A methionine lay on one strand of the binding site, amid a largely nonpolar surface flanked by two arginines. The site belonged to a cyclic nucleotide-binding domain-containing protein from Actinomycetota, and the binder was a 68-residue helical miniprotein.

Target sequence: MSPRAAGATQHELSRIGLLATLPGATLARLAENMVREDIPAGAGVVSEGDEGDRFYVVLSGMFSVTQETRGAQGVLRPGDYFGEVALAMHIPRTASVRALTPATVASCDEATFNEYIRPLFADDG

Starting binder: MFRISAKYLSEFESLREELEEAGMTPEEVDEFFTLLFEDFKDAFDDPEDLINFFFKEAREFLKDLKAQ

Backbone model:
């Protein structure tokens, strides 16, 4: 019924560019199905090669994206997302993502990803 | 072979002060600088490009902190 204290908010999700086209009621439902997690600086959230079953958005902080053979690929900041490739392609994680600062993410499982997020990737003709 | 000029040292200290004023502890700033350097030190051939990247990304994070 009420949003959980640990979940995301509609406002936070509206700041994610991928999600910007979703109606507010849809964002509210997605937010209720997401889990907020505080991530310490230096902690890894996903590791290359692991089985991946969650999609993440960055609410605060900064993360690096690295690959063992290709090195550093870039940074993620509030408004960015990660973890979608493993879910979309049904393959292991393709990169490691770790916090460079204290950070907060919101995440969801594959069922929620399939309902709300996957259609956003499928559609550009 | 490249020595950090007084300009860069001053800019590092100014950035640290601004990050702390925006809410980071000194320890969090130290760790941020260390992790950013460690993860990207081999991404650039020219040390000047690494320094510029470092300041660019750290200033972007400062903007994120101030926007909260």
């Amino acid at each position: 019924m009420s949003p959980r204290a640990a979940g995301a908010t509609q406002h936070e999700l509206s700041r994610i560019g991928l999600l910007a086209t979703l109606p507010g009621a849809t964002l509210a439902r997605l937010a209720e199905n997401m889990v907020r997690e505080d991530i310490p600086a230096g902690a890894g959230v996903v590791s290359e090669g692991d089985e991946g079953d969650r999609f993440y958005v960055v609410l605060s902080g900064m993360f690096s994206v690295t690959q063992e053979t290709r090195g550093a690929q870039g940074v993620l900041r509030p408004g960015d997302y990660f973890g979608e490739v493993a879910l979309a392609m049904h393959i292991p994680r393709t990169a490691s993502v770790r916090a460079l600062t204290p950070a907060t993410v919101a995440s969801c499982d594959e069922a929620t990803f399939n309902e709300y997020i996957r259609p956003l990737f499928a559609d550009d003709g | 072979m490249f020595r950090i000029s007084a300009k860069y040292l001053s800019e590092f200290e100014s950035l640290r002060e601004e990050l702390e004023e925006a809410g980071m502890t000194p320890e969090e700033v130290d760790e941020f600088f260390t992790l950013l350097f460690e993860d990207f030190k081999d991404a650039f051939d020219d040390p000047e490009d690494l320094i510029n990247f470092f300041f660019k990304e750290a200033r972007e994070f400062l903007k994120d902190l101030k926007a909260q």

The binder's second helix set Phe32 and Leu35 against target Leu100, and Phe40 against target Val75. Its third helix covered target Met62 and reached target Arg77. All interfaces here were predicted, and all shifts in binding were estimated from them by computation, not measured.

## Step 1

The binder took isoleucine in place of Glu28, tyrosine in place of Phe32 and tryptophan in place of Phe40. The modelled interaction got much weaker, so the starting sequence remained the working design.

Glu28 had touched target Pro102, Phe32 target Met62, Leu100 and Thr101, and Phe40 target Ser64, Ala72, Gly74 and Val75. The variant could not be placed reliably, perhaps because the enlarged aromatic side chains no longer fitted.

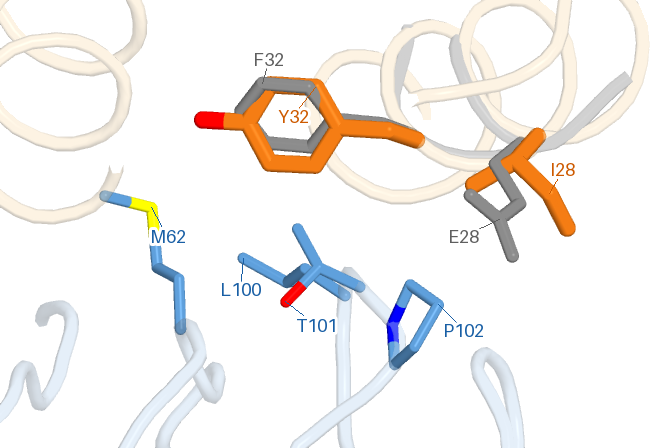
Isoleucine in place of Glu28 and tyrosine in place of Phe32 (old gray, new orange), overlaid on the earlier pose beside target Met62, Leu100 and Pro102 (blue). Throughout, dashed lines are the polar contacts of just the one model drawn; a bond that most other predictions lack is treated as absent in the text.

## Step 2

With leucine in place of Glu17, isoleucine in place of Glu57 and tyrosine in place of Glu60, the modelled interaction got stronger. This became the working design.

Ile57 met target Met62 and Val75 as the glutamate had, and plausibly suited those nonpolar neighbours better. Tyr60 still lay against target Arg77, though the salt bridge was gone, while Leu17 had no consistent partner on the target. The individual contributions were not separated.

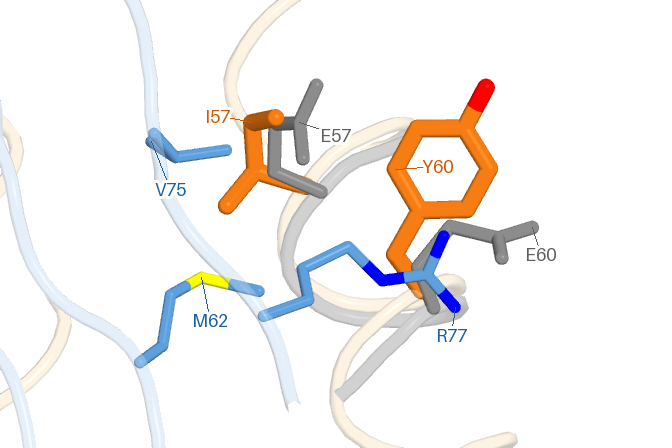
Isoleucine in place of Glu57 and tyrosine in place of Glu60, with target Met62, Val75 and Arg77.

## Step 3

Leucine in place of Phe40, phenylalanine in place of Ile57 and leucine in place of Asp64 were together expected to reduce affinity sharply, and were dropped.

No dependable complex emerged. Possible causes included losing the ring over target Gly74, crowding target Met62, and removing the charge that had paired Asp64 with target Arg77.

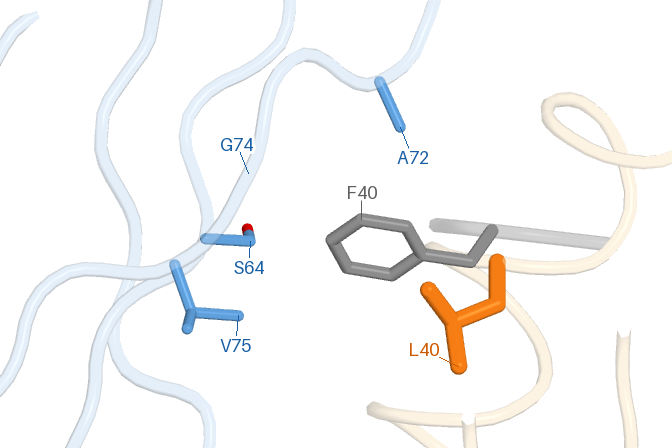
Leucine in place of Phe40, overlaid on the earlier pose with target Ser64, Ala72, Gly74 and Val75.

## Step 4

Next came aspartate in place of Glu31 and glutamine in place of both Phe32 and Leu35. The modelled interaction got far weaker, and the working design stood.

Glu31 had rested on target Ala41, and Leu35 on target Ala41, Gly42 and Leu100. The new arrangement was uncertain, but polar amides probably covered Leu100 less well than Phe32 and Leu35 had.

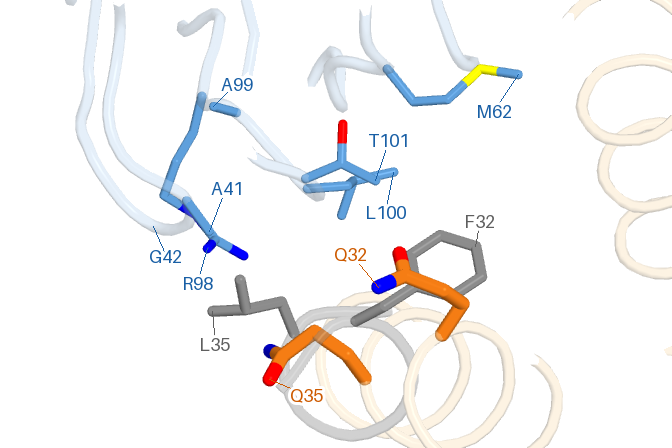
Glutamine in place of Phe32 and Leu35, near target Ala41, Met62 and Leu100.

## Step 5

Arginine in place of Phe61 and serine in place of Asp64 made the modelled interaction much weaker. Neither was kept.

Phe61 had contacted target Gly61, Met62 and Thr101, an awkward setting for a charge. Serine could not reproduce Asp64's salt bridge to target Arg77. Either might explain why the variant found no clear position.

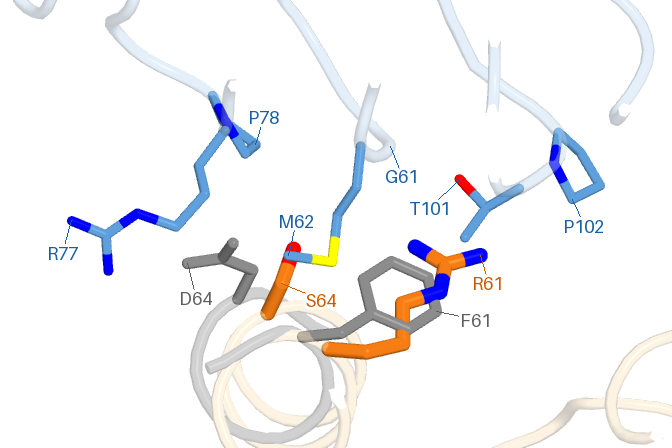
Arginine in place of Phe61 and serine in place of Asp64, near target Met62, Arg77 and Thr101.

## Step 6

Methionine in place of Leu36, paired with leucine in place of Phe61, was expected to enhance affinity. Both entered the working design.

Leu36 had only grazed target Leu100, whereas the longer, flexible methionine settled against it. Leu61 kept target Thr101 but gave up target Gly61 and Met62. Better cover of Leu100 may have outweighed that loss, or the smaller leucine may have eased the fit.

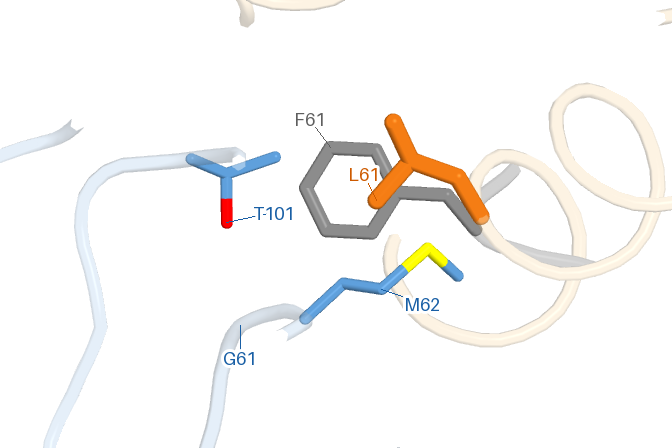
Leucine in place of Phe61, with target Gly61, Met62 and Thr101.

## Step 7

This step put asparagine in place of Asp39, glutamate in place of Phe40 and histidine in place of Leu61. The modelled interaction got far weaker, and the set was discarded.

Asp39 had hydrogen-bonded to target Ser64, touched target Thr66 and formed a salt bridge with target Arg98. Neutralizing it while making two nonpolar contacts polar probably undermined both helices' grip, although the resulting geometry was unreliable.

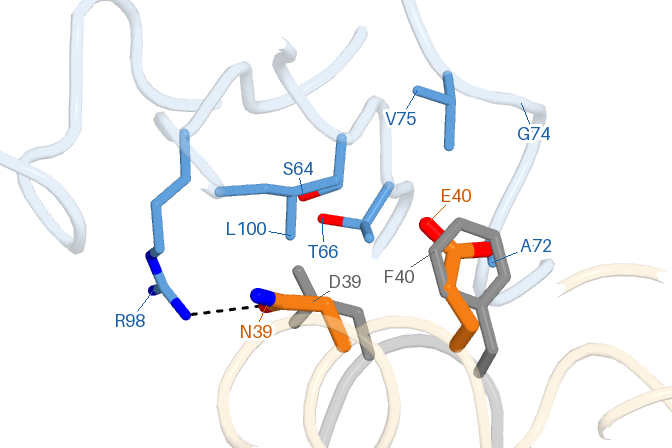
Asparagine in place of Asp39 and glutamate in place of Phe40, near target Ser64, Val75 and Arg98.

## Step 8

Tyrosine in place of Leu35 and isoleucine in place of Leu61 were expected to reduce affinity greatly, so both leucines stayed.

The binder's placement became doubtful. Tyrosine may have been too bulky beside target Ala41, Gly42 and Leu100, and isoleucine, which branches nearer the backbone, may have sat poorly against target Thr101.

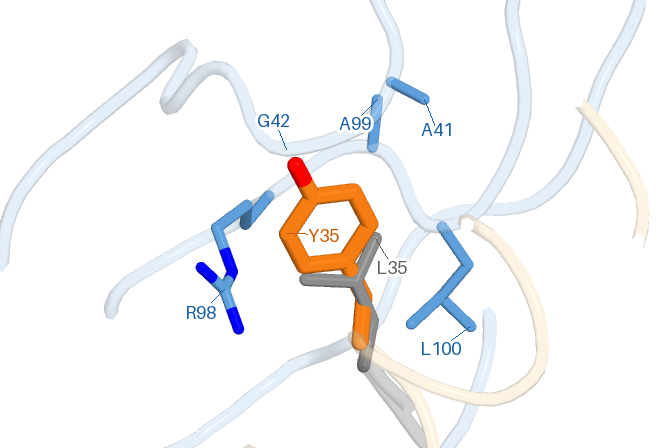
Tyrosine in place of Leu35, near target Ala41, Gly42 and Leu100.

## Step 9

The binder received lysine in place of Ser5, aspartate in place of Glu28 and tyrosine in place of Phe53. The modelled interaction got stronger, and all three were carried forward.

Asp28 retained the contact with target Pro102, Tyr53 newly brushed target Gly74 and Val75, and Lys5, in a loop, made no lasting contact. These small differences did not clearly explain the gain.

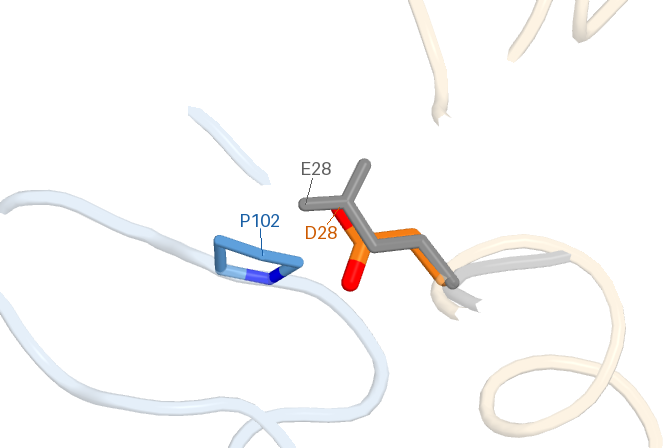
Aspartate in place of Glu28, beside target Pro102.

## Step 10

With isoleucine in place of Glu31, valine in place of Phe40 and proline in place of Leu61, the modelled interaction got much weaker. The working design was unchanged.

No trustworthy pose was available. Valine probably could not span target Ser64, Ala72, Gly74 and Val75 as the ring had, and proline may have distorted the third helix where it met target Thr101.

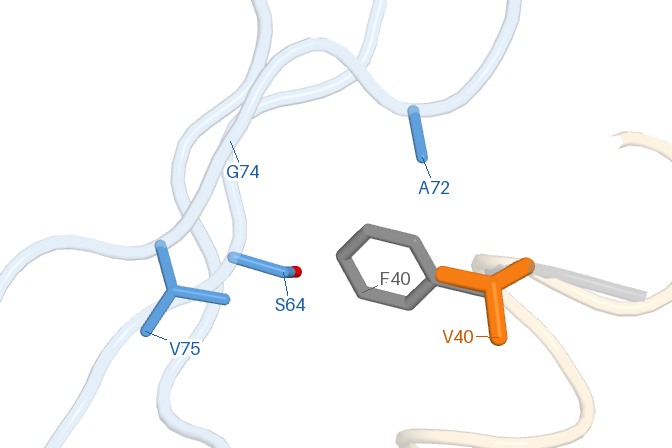
Valine in place of Phe40, near target Ser64, Ala72, Gly74 and Val75.

## Step 11

Aspartate in place of Leu35, tyrosine in place of Phe40 and glutamate in place of Tyr60 were expected to reduce affinity severely, and were set aside.

Glu60 had paired with target Arg77 in the starting binder, so the other changes seemed likelier reasons for the ill-defined complex. One brought a charge toward target Leu100, and the other added a hydroxyl near target Val75.

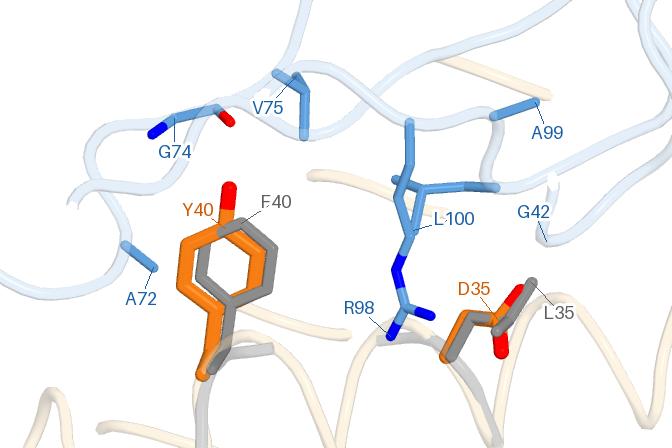
Aspartate in place of Leu35 and tyrosine in place of Phe40, overlaid on the earlier pose with target Gly42, Val75 and Leu100.

## Step 12

Glutamine went in place of Glu20, phenylalanine in place of Tyr53 and proline in place of Ile57. The modelled interaction got far weaker, and none was retained.

Pro57 still touched target Met62 and Val75, Phe53 lost a faint contact with target Gly74 and Val75, and position 20 stayed off the interface. Contacts alone hardly explained the drop; proline, lacking a backbone amide hydrogen, may have strained the helix.

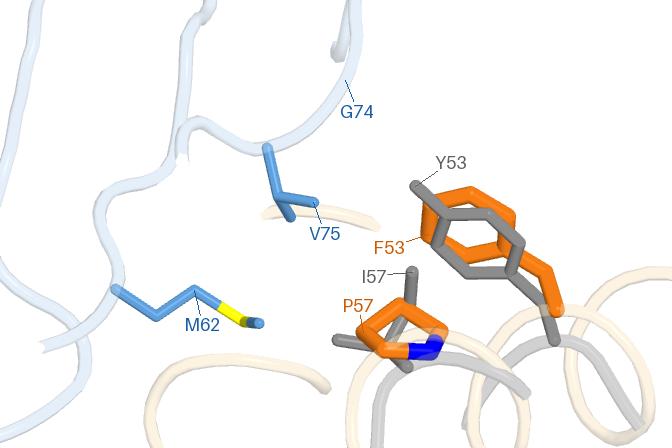
Proline in place of Ile57 and phenylalanine in place of Tyr53, with target Met62, Gly74 and Val75.

## Step 13

Glutamate in place of Lys7 and aspartate in place of Tyr8 made the modelled interaction weaker, and were not adopted.

Neither position engaged the target steadily before or after, so the contacts offered no explanation. The added acids may have unsettled the binder's first helix.

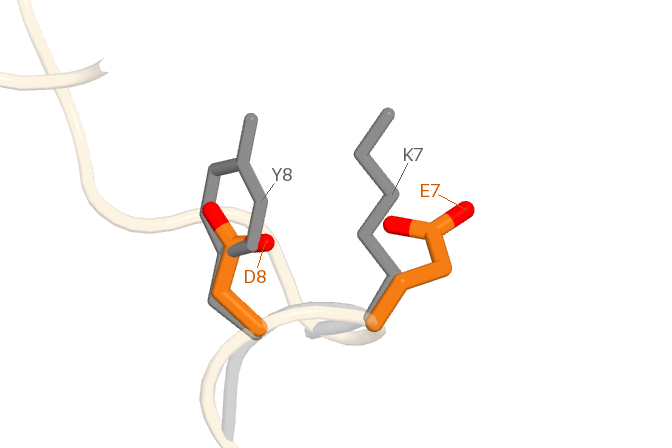
Glutamate in place of Lys7 and aspartate in place of Tyr8, with no target residue near enough to draw.

## Step 14

Phenylalanine in place of Glu31, with asparagine in place of Phe32, was expected to reduce affinity steeply. The pair was dropped.

The variant had no convincing docking position. A small amide probably could not replace the ring against target Met62, Leu100 and Thr101, and a ring one position earlier, near target Ala41, evidently did not compensate.

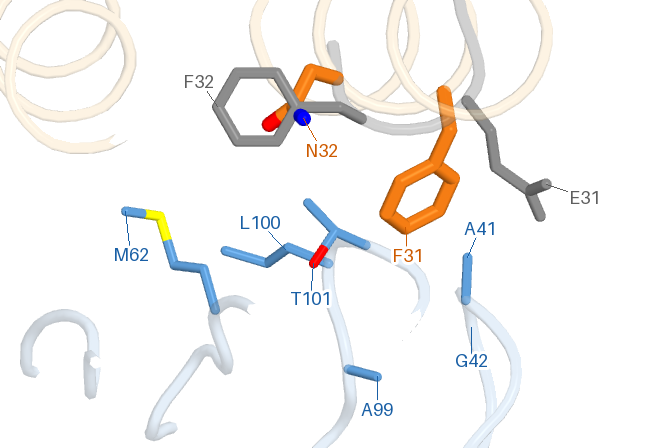
Phenylalanine in place of Glu31 and asparagine in place of Phe32, overlaid on the earlier pose with target Ala41, Met62 and Leu100.

## Step 15

Alanine in place of Glu31 and phenylalanine in place of Tyr53 left the modelled interaction about the same, and the working design was kept as it was.

Ala31 lost target Ala41 and merely skimmed target Leu100. Phe53 fell short of target Gly74 and Val75, and binder Phe32 slipped off target Met62. These particular contacts appeared dispensable.

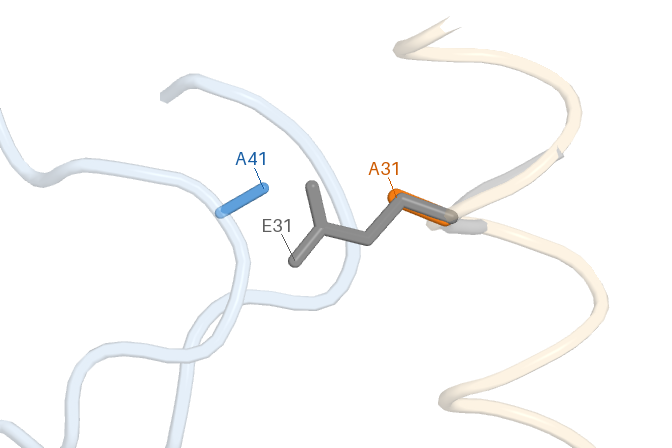
Alanine in place of Glu31, beside target Ala41.

## Step 16

The binder took phenylalanine in place of Tyr60 and glutamate in place of Asp64. The modelled interaction got much weaker, and both were rejected.

Phe60 still lay against target Arg77, but Glu64 lost that arginine, salt bridge included, and kept only target Pro78. Target Met62 exchanged its contact with binder Phe32 for one with binder Leu61. The broken bridge was a plausible cause, though the missing tyrosine hydroxyl could also have mattered.

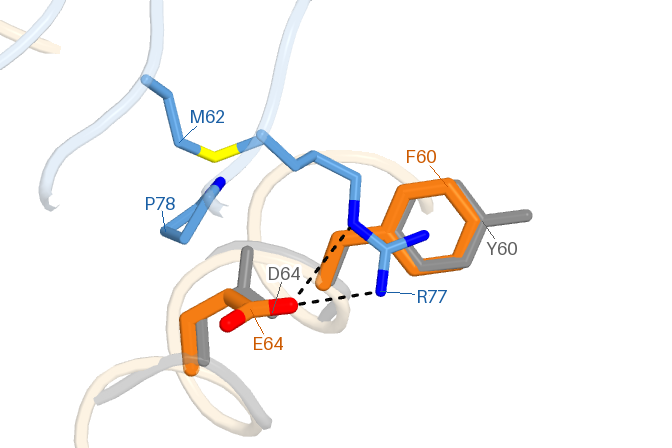
Phenylalanine in place of Tyr60 and glutamate in place of Asp64, with target Met62, Arg77 and Pro78.

## Step 17

Serine in place of Asp39 and lysine in place of Leu61 were expected to reduce affinity greatly, and went no further.

Serine lacked the charge that had paired with target Arg98, while lysine introduced one where leucine had met target Thr101. With the pose unresolved, both remained possible causes.

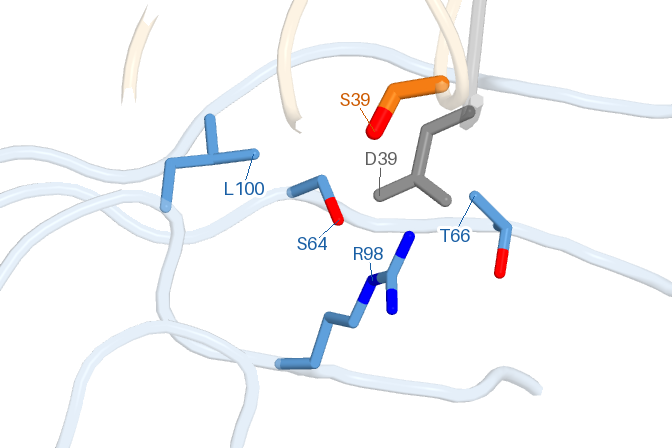
Serine in place of Asp39, overlaid on the earlier pose with target Ser64, Thr66 and Arg98.

## Step 18

With aspartate in place of both Glu31 and Glu38, predicted affinity was essentially unchanged, and the glutamates stayed.

Asp31 only grazed target Ala41 and Leu100, and binder Phe32 lost target Met62. Glu38 had formed a salt bridge with target Arg98, which the shorter Asp38 scarcely reached. Binder Asp39 may have been partner enough for that arginine.

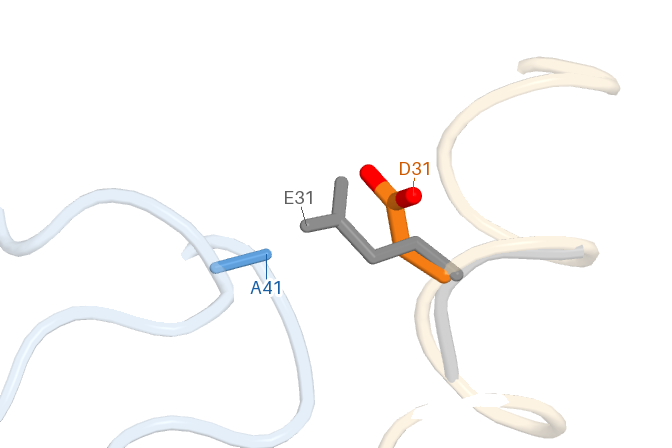
Aspartate in place of Glu31, beside target Ala41.

## The resulting design

The best design was the one reached in step 9: MFRIKAKYLSEFESLRLELEEAGMTPEDVDEFFTLMFEDFKDAFDDPEDLINYFFKIARYLLKDLKAQ

It carried Lys5, Leu17, Asp28, Met36, Tyr53, Ile57, Tyr60 and Leu61. Its modelled interaction was far stronger than that of the starting binder, and its interface was predicted with confidence.

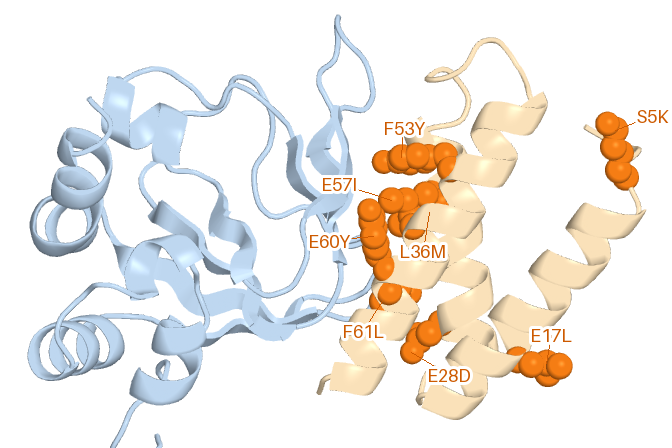
The final complex, with the target pale blue, the binder pale orange and side chains that differ from the start as orange spheres.

The predictions favored a nonpolar centre on the binder: Phe32, Leu35 and Met36 around target Leu100, Phe40 over target Gly74 and Val75, Ile57 on target Met62 and Val75, and Leu61 on target Thr101. At the edges they favored short acids, with Asp39 facing target Ser64 and Arg98, and Asp64 joining Tyr60 at target Arg77. Binder positions 31, 38 and 53 tolerated modest changes.

Because changes came in groups, these preferences remained inferences. The predictions ran against designs that put polar or charged side chains in the centre, resized Phe32, Leu35 or Phe40, replaced Asp39 or Asp64, or introduced proline into the third helix.